Side chain choices for an antibody Fv against a Nudix hydrolase domain-containing protein

The target is a Nudix hydrolase domain-containing protein, and the sequence used here may be just one domain of it. The site is built around an exposed strand, together with nearby strands, loops and part of a helix.

Target sequence: MQKTESAGGVIINARGEVVVVNQQHDSWSLPKGHIDPGESALEAAKREVAEESGITELEFVRALGSYERYRIGKSGIGEDMSELKEIHMFLFTTDEDTLAPVDPGNPEARWIPIPQVTALLTHPKDREFFESIKDSLK

Starting Fv: VH: QVQLVQSGAEVKKPGASVKVSCKAFGYTSTGSIIHWVRQAPGQGLEWVGWINRNLGRTNYAQKFQGRVTMTRDTSISTAYMELSRLRSDDTAVYYCARQSRSSNTPGIWGQGTMVTVSS VL: DIQMTQSPSSVSASVGDRVTIACRASESVLNFFNWYQQRPGKAPQLLIYAASKLHSGVPSRFSGSGSGTDFTLTINSLQPEDFATYYCQQSYSPPLTFGGGTKLEIK

Computed backbone of the complex, before any changes:
Amino acid sequence: MQKTESAGGVIINARGEVVVVNQQHDSWSLPKGHIDPGESALEAAKREVAEESGITELEFVRALGSYERYRIGKSGIGEDMSELKEIHMFLFTTDEDTLAPVDPGNPEARWIPIPQVTALLTHPKDREFFESIKDSLK
Amino acid sequence: QVQLVQSGAEVKKPGASVKVSCKAFGYTSTGSIIHWVRQAPGQGLEWVGWINRNLGRTNYAQKFQGRVTMTRDTSISTAYMELSRLRSDDTAVYYCARQSRSSNTPGIWGQGTMVTVSS
Amino acid sequence: DIQMTQSPSSVSASVGDRVTIACRASESVLNFFNWYQQRPGKAPQLLIYAASKLHSGVPSRFSGSGSGTDFTLTINSLQPEDFATYYCQQSYSPPLTFGGGTKLEIK
Repeated sequence: MQKTESAGGVIINARGEVVVVNQQHDSWSLPKGHIDPGESALEAAKREVAEESGITELEFVRALGSYERYRIGKSGIGEDMSELKEIHMFLFTTDEDTLAPVDPGNPEARWIPIPQVTALLTHPKDREFFESIKDSLK
Repeated sequence: QVQLVQSGAEVKKPGASVKVSCKAFGYTSTGSIIHWVRQAPGQGLEWVGWINRNLGRTNYAQKFQGRVTMTRDTSISTAYMELSRLRSDDTAVYYCARQSRSSNTPGIWGQGTMVTVSS
Repeated sequence: DIQMTQSPSSVSASVGDRVTIACRASESVLNFFNWYQQRPGKAPQLLIYAASKLHSGVPSRFSGSGSGTDFTLTINSLQPEDFATYYCQQSYSPPLTFGGGTKLEIK
């Protein structure tokens, strides 16, 4: 059993939409990833948002707290109990509109209206997290 | 270089309202969040709230909820804070400050606006 | 609300001295922690952000350290312009909260 730390963002545009990203096995999540050595959680969140969505003009609003989950299992089904993730999340706003994921093997990114985000998210803990904060995103 | 210039000092009676302006000058700014912070005479700093100038979204400290309204006019690069139902303990210097993208905190401050509430 | 407890409330020191100011947050703010300097009759000015990073134009005699709940501002070799009031501040979660201030006075 390994415990790792990740960081990510909820990014809101002028239309009240949030970035969600798609991973290989059609797994939808908020943009997030591992915190690199020497990197703060906020630095990691900004880097992962840029890599997975192409959004670099971010204005930090506040921390959204952290939550734990196991890694998604093979084929996007179930959980991989070999890794427990602690995920630090931050709220950002942006004026950018164009989504441009950097890596061709990386996920698709979409703008999703806030009321529709939870239903799209694949992992139950990601859904639980978003439900716990969505009303504060006004 | 960015500069914030606030409206002049105000003297008000209890029960009145005050509207302080904060105009941005200088190079194009990437930050859109303006904070409002006040300081009563001889006291420390107290956060009132913020407004996102581009989106119009606001967040107010609970103490001011229901009495403060923050607005903006993007055509003249100006943010406003209106505080209603004034009391003598609202006497303070009111600062606007722009959040710096690099620091994620209030980085560039206006000169302050003294608001005096007296009968 | 995250409470910020700053100590000492005042310090008397001479030019050339080393001064240390402490601040404690009531819960972890990670490194979302800042220091401000306020000279008499002036607006506050950002001094240090992200616990330890100097704001543009701030002299290297200023340094910040800490993470989580316990933070320190250090001023090495005080200069006449350093006599001011210093505030810590967390930017982790609204409401943004400040310490009570430390007034640094000439001895």

All structures and binding outcomes here are computational predictions, and none has been measured. HC and LC mark the antibody's heavy and light chains, numbered sequentially along each chain rather than by an antibody scheme.

In the starting model, both chains meet the target stretch from E57 to A63. HC CDR-H2 also reaches target A14, T93 and D95, while the LC contacts L42 and E43 on the target's helix. Each design is made from the best design so far and compared with it.

1. HC S103V is computed to be neutral. Neither serine nor valine holds a steady target contact at this CDR-H3 position. The backbone of nearby HC R101 gains a hydrogen bond to target K46, but this brings no clear predicted benefit, and the starting design stays.

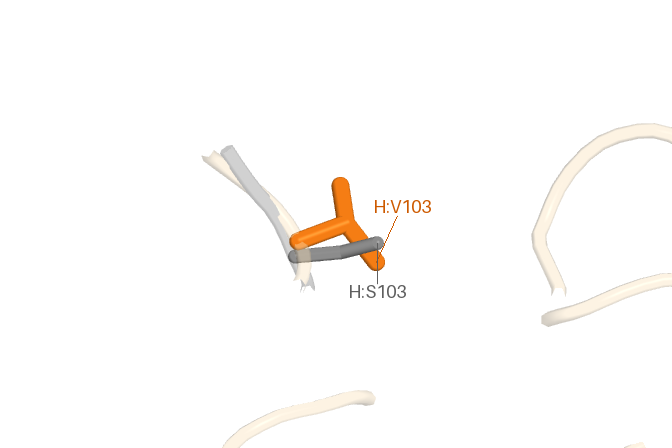
HC S103V, with the old side chain in gray and the new one in orange; target residues, blue in the close-ups, are too distant to appear here. The close-ups each come from a single predicted structure, whose polar contacts are dashed; some don't hold up in repeat predictions, and the text doesn't count them.

2. HC R101I/LC Y92F is computed to be strongly unfavorable. Before the mutations, HC R101 in CDR-H3 forms a salt bridge with target E57, while LC Y92 in CDR-L3 rests against target A63 and shares a backbone-to-backbone hydrogen bond with it. The double mutant cannot be placed reliably on the target. Isoleucine cannot form that salt bridge, and phenylalanine lacks the tyrosine hydroxyl, but this design does not separate their effects. Both are dropped.

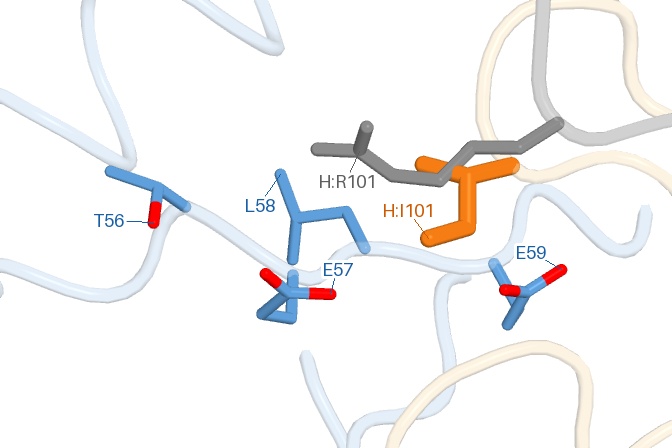
HC R101I beside target T56, E57, L58 and E59.

3. For LC S91N, the computed effect is favorable. This CDR-L3 residue only grazes target F60, whether it is serine or asparagine, so the contacts do not explain the gain. The amide might help support the loop's shape. LC N91 is carried forward in the new best design so far.

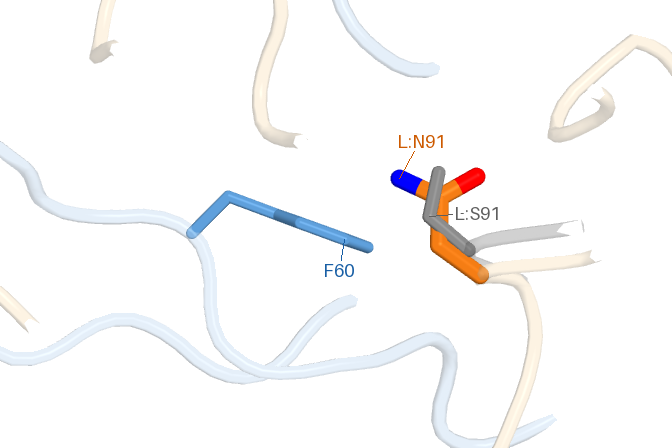
LC S91N next to target F60.

4. LC P94Q is computed to be favorable. Proline at this CDR-L3 position lies against target R62. Glutamine keeps that contact and adds a hydrogen bond to the backbone of target V61. An exposed strand offers backbone groups that a flexible amide can pair with and a proline ring cannot, which plausibly explains the improvement. LC Q94 is kept alongside LC N91.

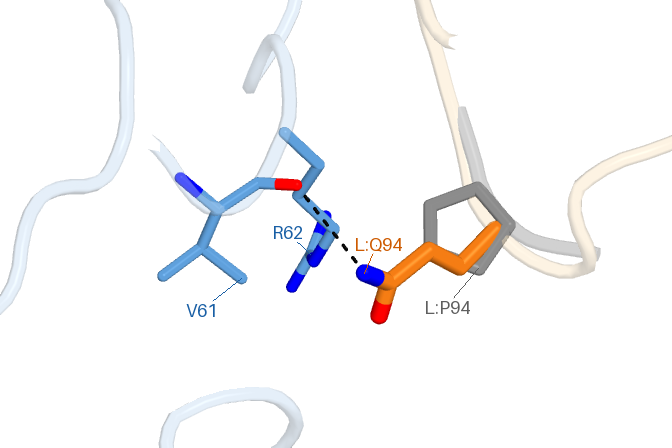
LC P94Q with target V61 and R62.

5. LC Y92F, now on its own, is computed to be strongly unfavorable. Tyrosine has its packing and backbone hydrogen bond with target A63, whereas phenylalanine yields no dependable model of the complex. Neither contact obviously needs the hydroxyl, so the cause is unclear. This mutation could account for the result of design 2, which leaves the cost of HC R101I unknown. Tyrosine stays.

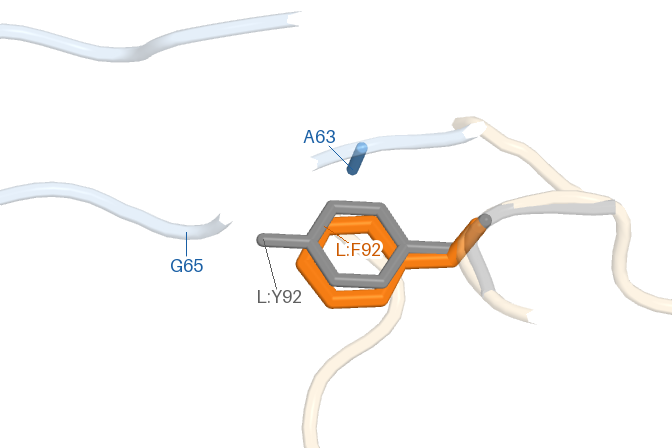
LC Y92F near target A63 and G65.

6. With LC N31S, predicted binding is essentially unchanged. The CDR-L1 asparagine only brushes target S40, and the shorter serine has no lasting contact. That marginal touch seems to contribute little, and the mutation is not adopted.

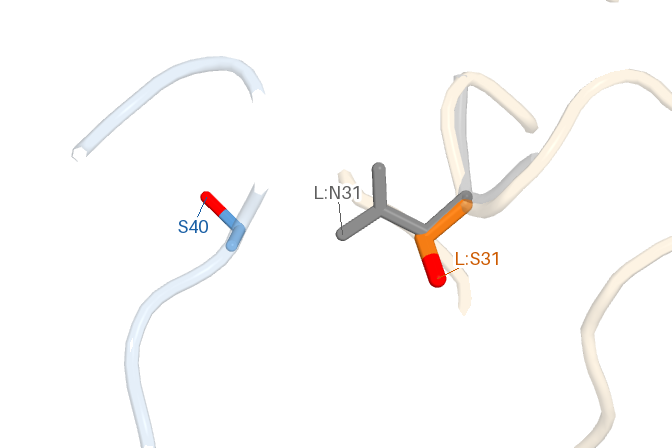
LC N31S and target S40.

7. HC I33Y comes out as strongly unfavorable in the computation. Isoleucine in CDR-H1 sits against target E59 and hydrogen bonds to it through its own backbone. With tyrosine, no trustworthy binding arrangement emerges. The large ring probably does not fit where the loop approaches the strand so closely, and isoleucine is retained.

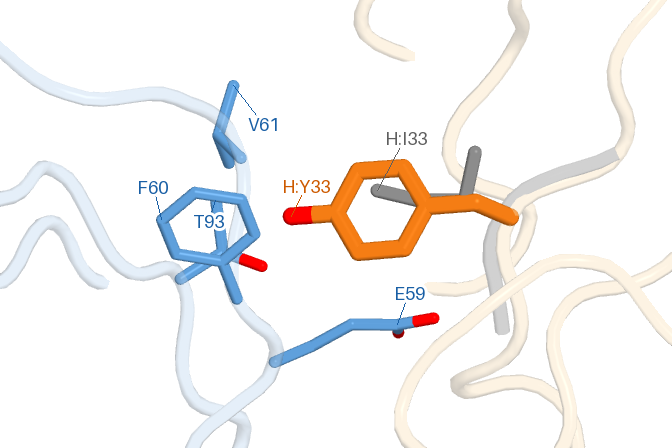
HC I33Y overlaid on the earlier design's pose, with target E59, F60, V61 and T93.

8. Together, HC S32D/LC N31Y are computed to be highly unfavorable. The backbone of HC S32 in CDR-H1 hydrogen bonds to target E59, and LC N31 lightly touches target S40. After the mutations, the Fv's placement is uncertain. Aspartate beside a glutamate suggests charge repulsion, but the bulky tyrosine could also interfere, and neither is tested alone. The pair is discarded.

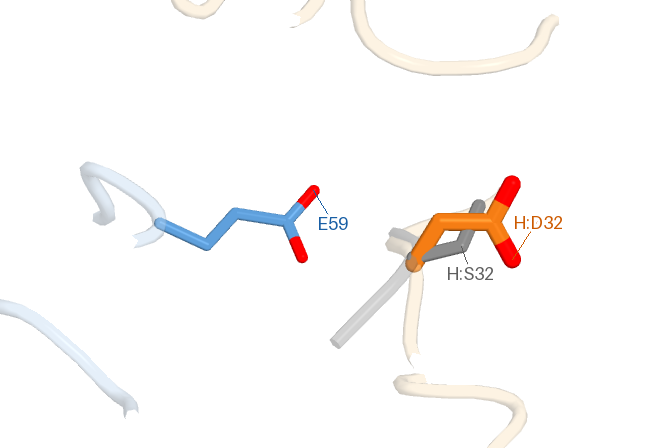
HC S32D overlaid on the earlier design's pose, beside target E59.

9. HC I33V is computed to be unfavorable by a wide margin. Valine is only one carbon smaller than isoleucine, yet the packing and backbone hydrogen bond with target E59 give way to a glancing contact. HC R101 now leans on that glutamate, without making up the loss. The full isoleucine side chain may be needed to seat CDR-H1, and it stays.

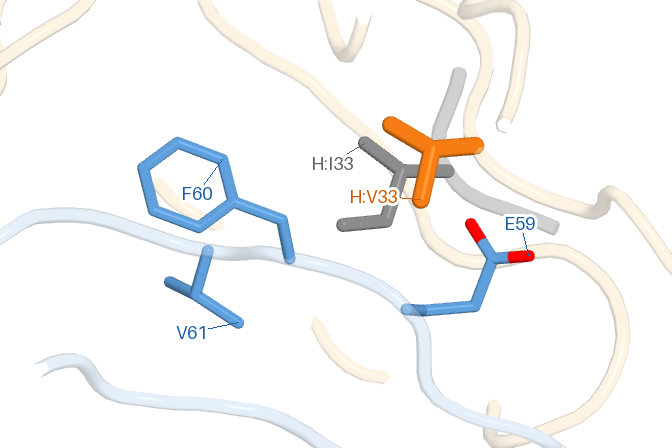
HC I33V facing target E59, F60 and V61.

10. The computed effect of HC L55R is strongly unfavorable. Leucine in CDR-H2 nestles against target A14 and T93. Arginine keeps only a faint touch on A14, and the hydrogen bond from HC N52 to target T93 disappears too. A long, charged side chain appears to suit this small, partly nonpolar patch poorly and may unsettle its neighbors. Leucine is kept.

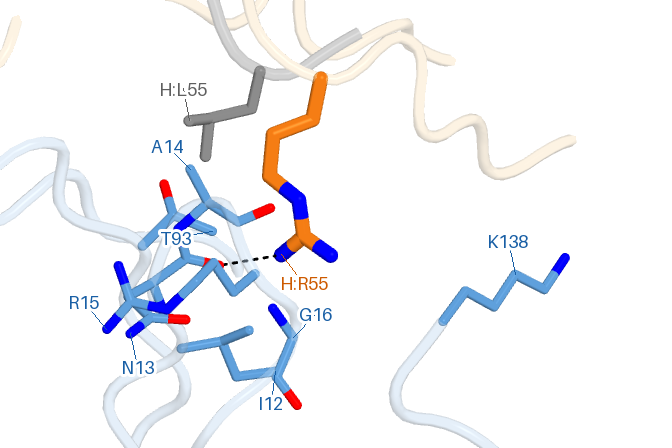
HC L55R among target residues including I12, A14, R15, T93 and K138.

11. HC N104I is computed to be unfavorable. Both side chains pack against target F60 from CDR-H3, so the contacts give no clear reason. Target K46 is nearby and may prefer a polar amide to a branched hydrocarbon. An aromatic neighbor does not automatically call for a more hydrophobic residue, and asparagine remains.

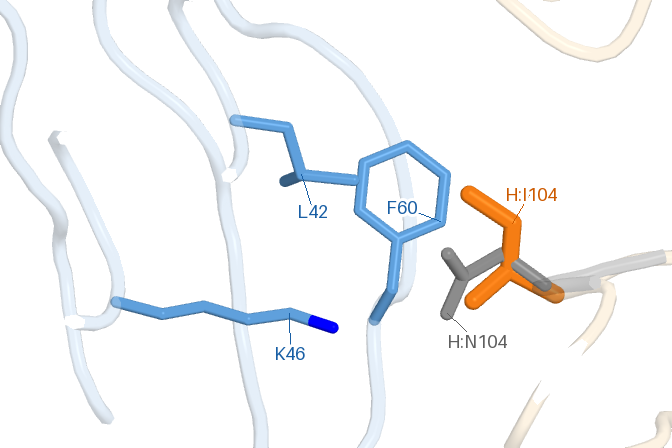
HC N104I with target L42, K46 and F60.

12. HC T30S makes no appreciable difference to predicted binding. Neither residue engages the target consistently from this CDR-H1 position, so the lost methyl group probably has little to do at the interface. The best design so far is unchanged.

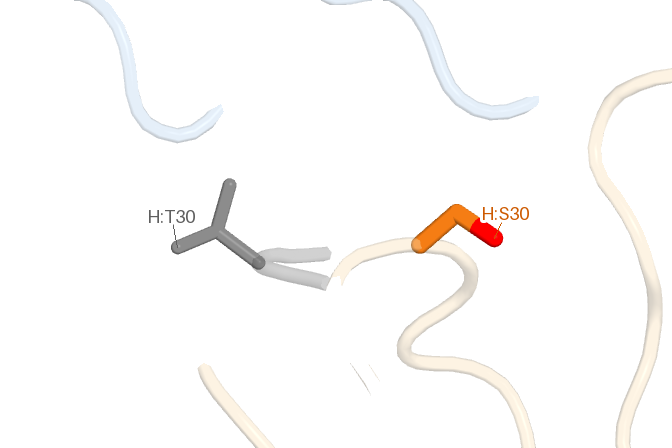
HC T30S, with the old binder overlaid on the new pose and no target residue near enough to draw.

13. HC I33T is computed to be strongly unfavorable. Threonine still lies against target E59, but the backbone hydrogen bond that isoleucine makes to it is gone, as is the one from HC S32. Since tyrosine, valine and threonine all fare badly, the likely requirement is isoleucine's particular size and nonpolar shape, which may position the loop's backbone. The mutation is rejected.

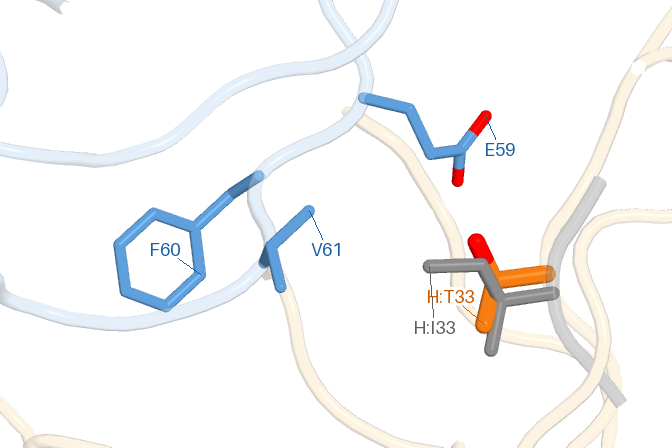
HC I33T alongside target E59, F60 and V61.

14. HC G107D/LC F32L is computed to be strongly favorable. HC position 107 in CDR-H3 has no steady target contact as glycine or aspartate. In CDR-L1, LC F32 packs against target L42, F60 and F90, and leucine keeps L42 and F90. Elsewhere, HC R101 gains a hydrogen bond from its backbone to target K46 and packing against target E59, and HC N104 reaches target L42. HC R57 loses its hydrogen bond to the backbone of target K138. The smaller leucine may let CDR-H3 settle closer, or the aspartate may reshape that loop, but neither mutation can be credited alone. Both are kept.

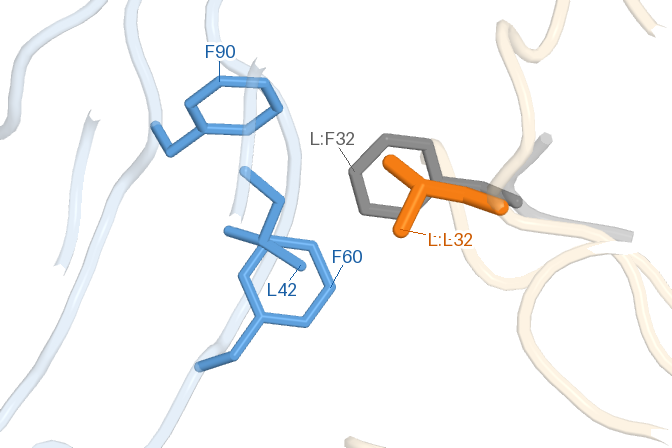
LC F32L with target L42, F60 and F90.

The best design overall is design 14, which carries HC G107D and LC F32L/S91N/P94Q. Its predicted binding is far more favorable than that of the start, and its interface is modelled with confidence.

Final Fv: VH: QVQLVQSGAEVKKPGASVKVSCKAFGYTSTGSIIHWVRQAPGQGLEWVGWINRNLGRTNYAQKFQGRVTMTRDTSISTAYMELSRLRSDDTAVYYCARQSRSSNTPDIWGQGTMVTVSS VL: DIQMTQSPSSVSASVGDRVTIACRASESVLNLFNWYQQRPGKAPQLLIYAASKLHSGVPSRFSGSGSGTDFTLTINSLQPEDFATYYCQQNYSQPLTFGGGTKLEIK

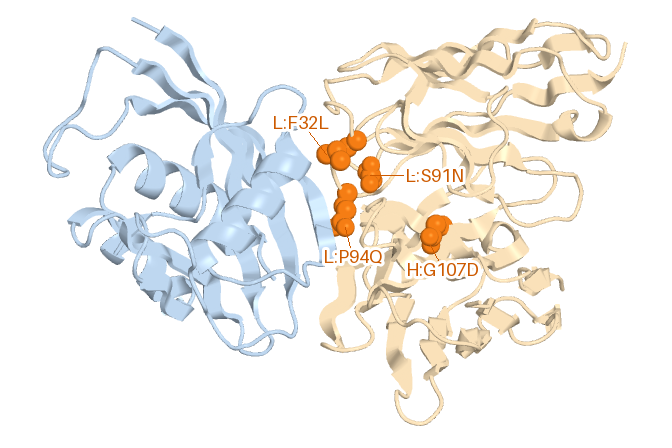
The whole final complex, with the target in pale blue, the Fv in pale orange and the side chains that differ from the start as orange spheres.

So what does this target want? The predictions favor a binder that hydrogen bonds along the exposed strand. The backbones of HC S32 and I33 hold target E59, while HC Q99, LC Q94 and LC Y92 bond to the target backbone at F60, V61 and A63, respectively. Among the side chains tried, the preferences are isoleucine at HC 33, and asparagine, tyrosine and glutamine at LC 91, 92 and 94.

Around that strand, the models favor medium-sized nonpolar side chains: HC L55 against target A14 and T93, and LC L32, tested only together with HC D107, against target L42 and F90. Polar HC N104 packs against target L42 and F60 and hydrogen bonds to target K46 in the final model. Positive residues meet the acidic ones, with HC R101 bridging to target E57 and E59 and LC K53 to target E43, although neither is tested in isolation.

The predictions argue against resizing HC I33, putting arginine at HC 55 or isoleucine at HC 104, removing the LC Y92 hydroxyl, or combining HC S32D with LC N31Y. Modest changes at the periphery (HC T30S, HC S103V and LC N31S) are computed to matter little, whereas along the central strand even a conservative mutation can carry a large predicted cost.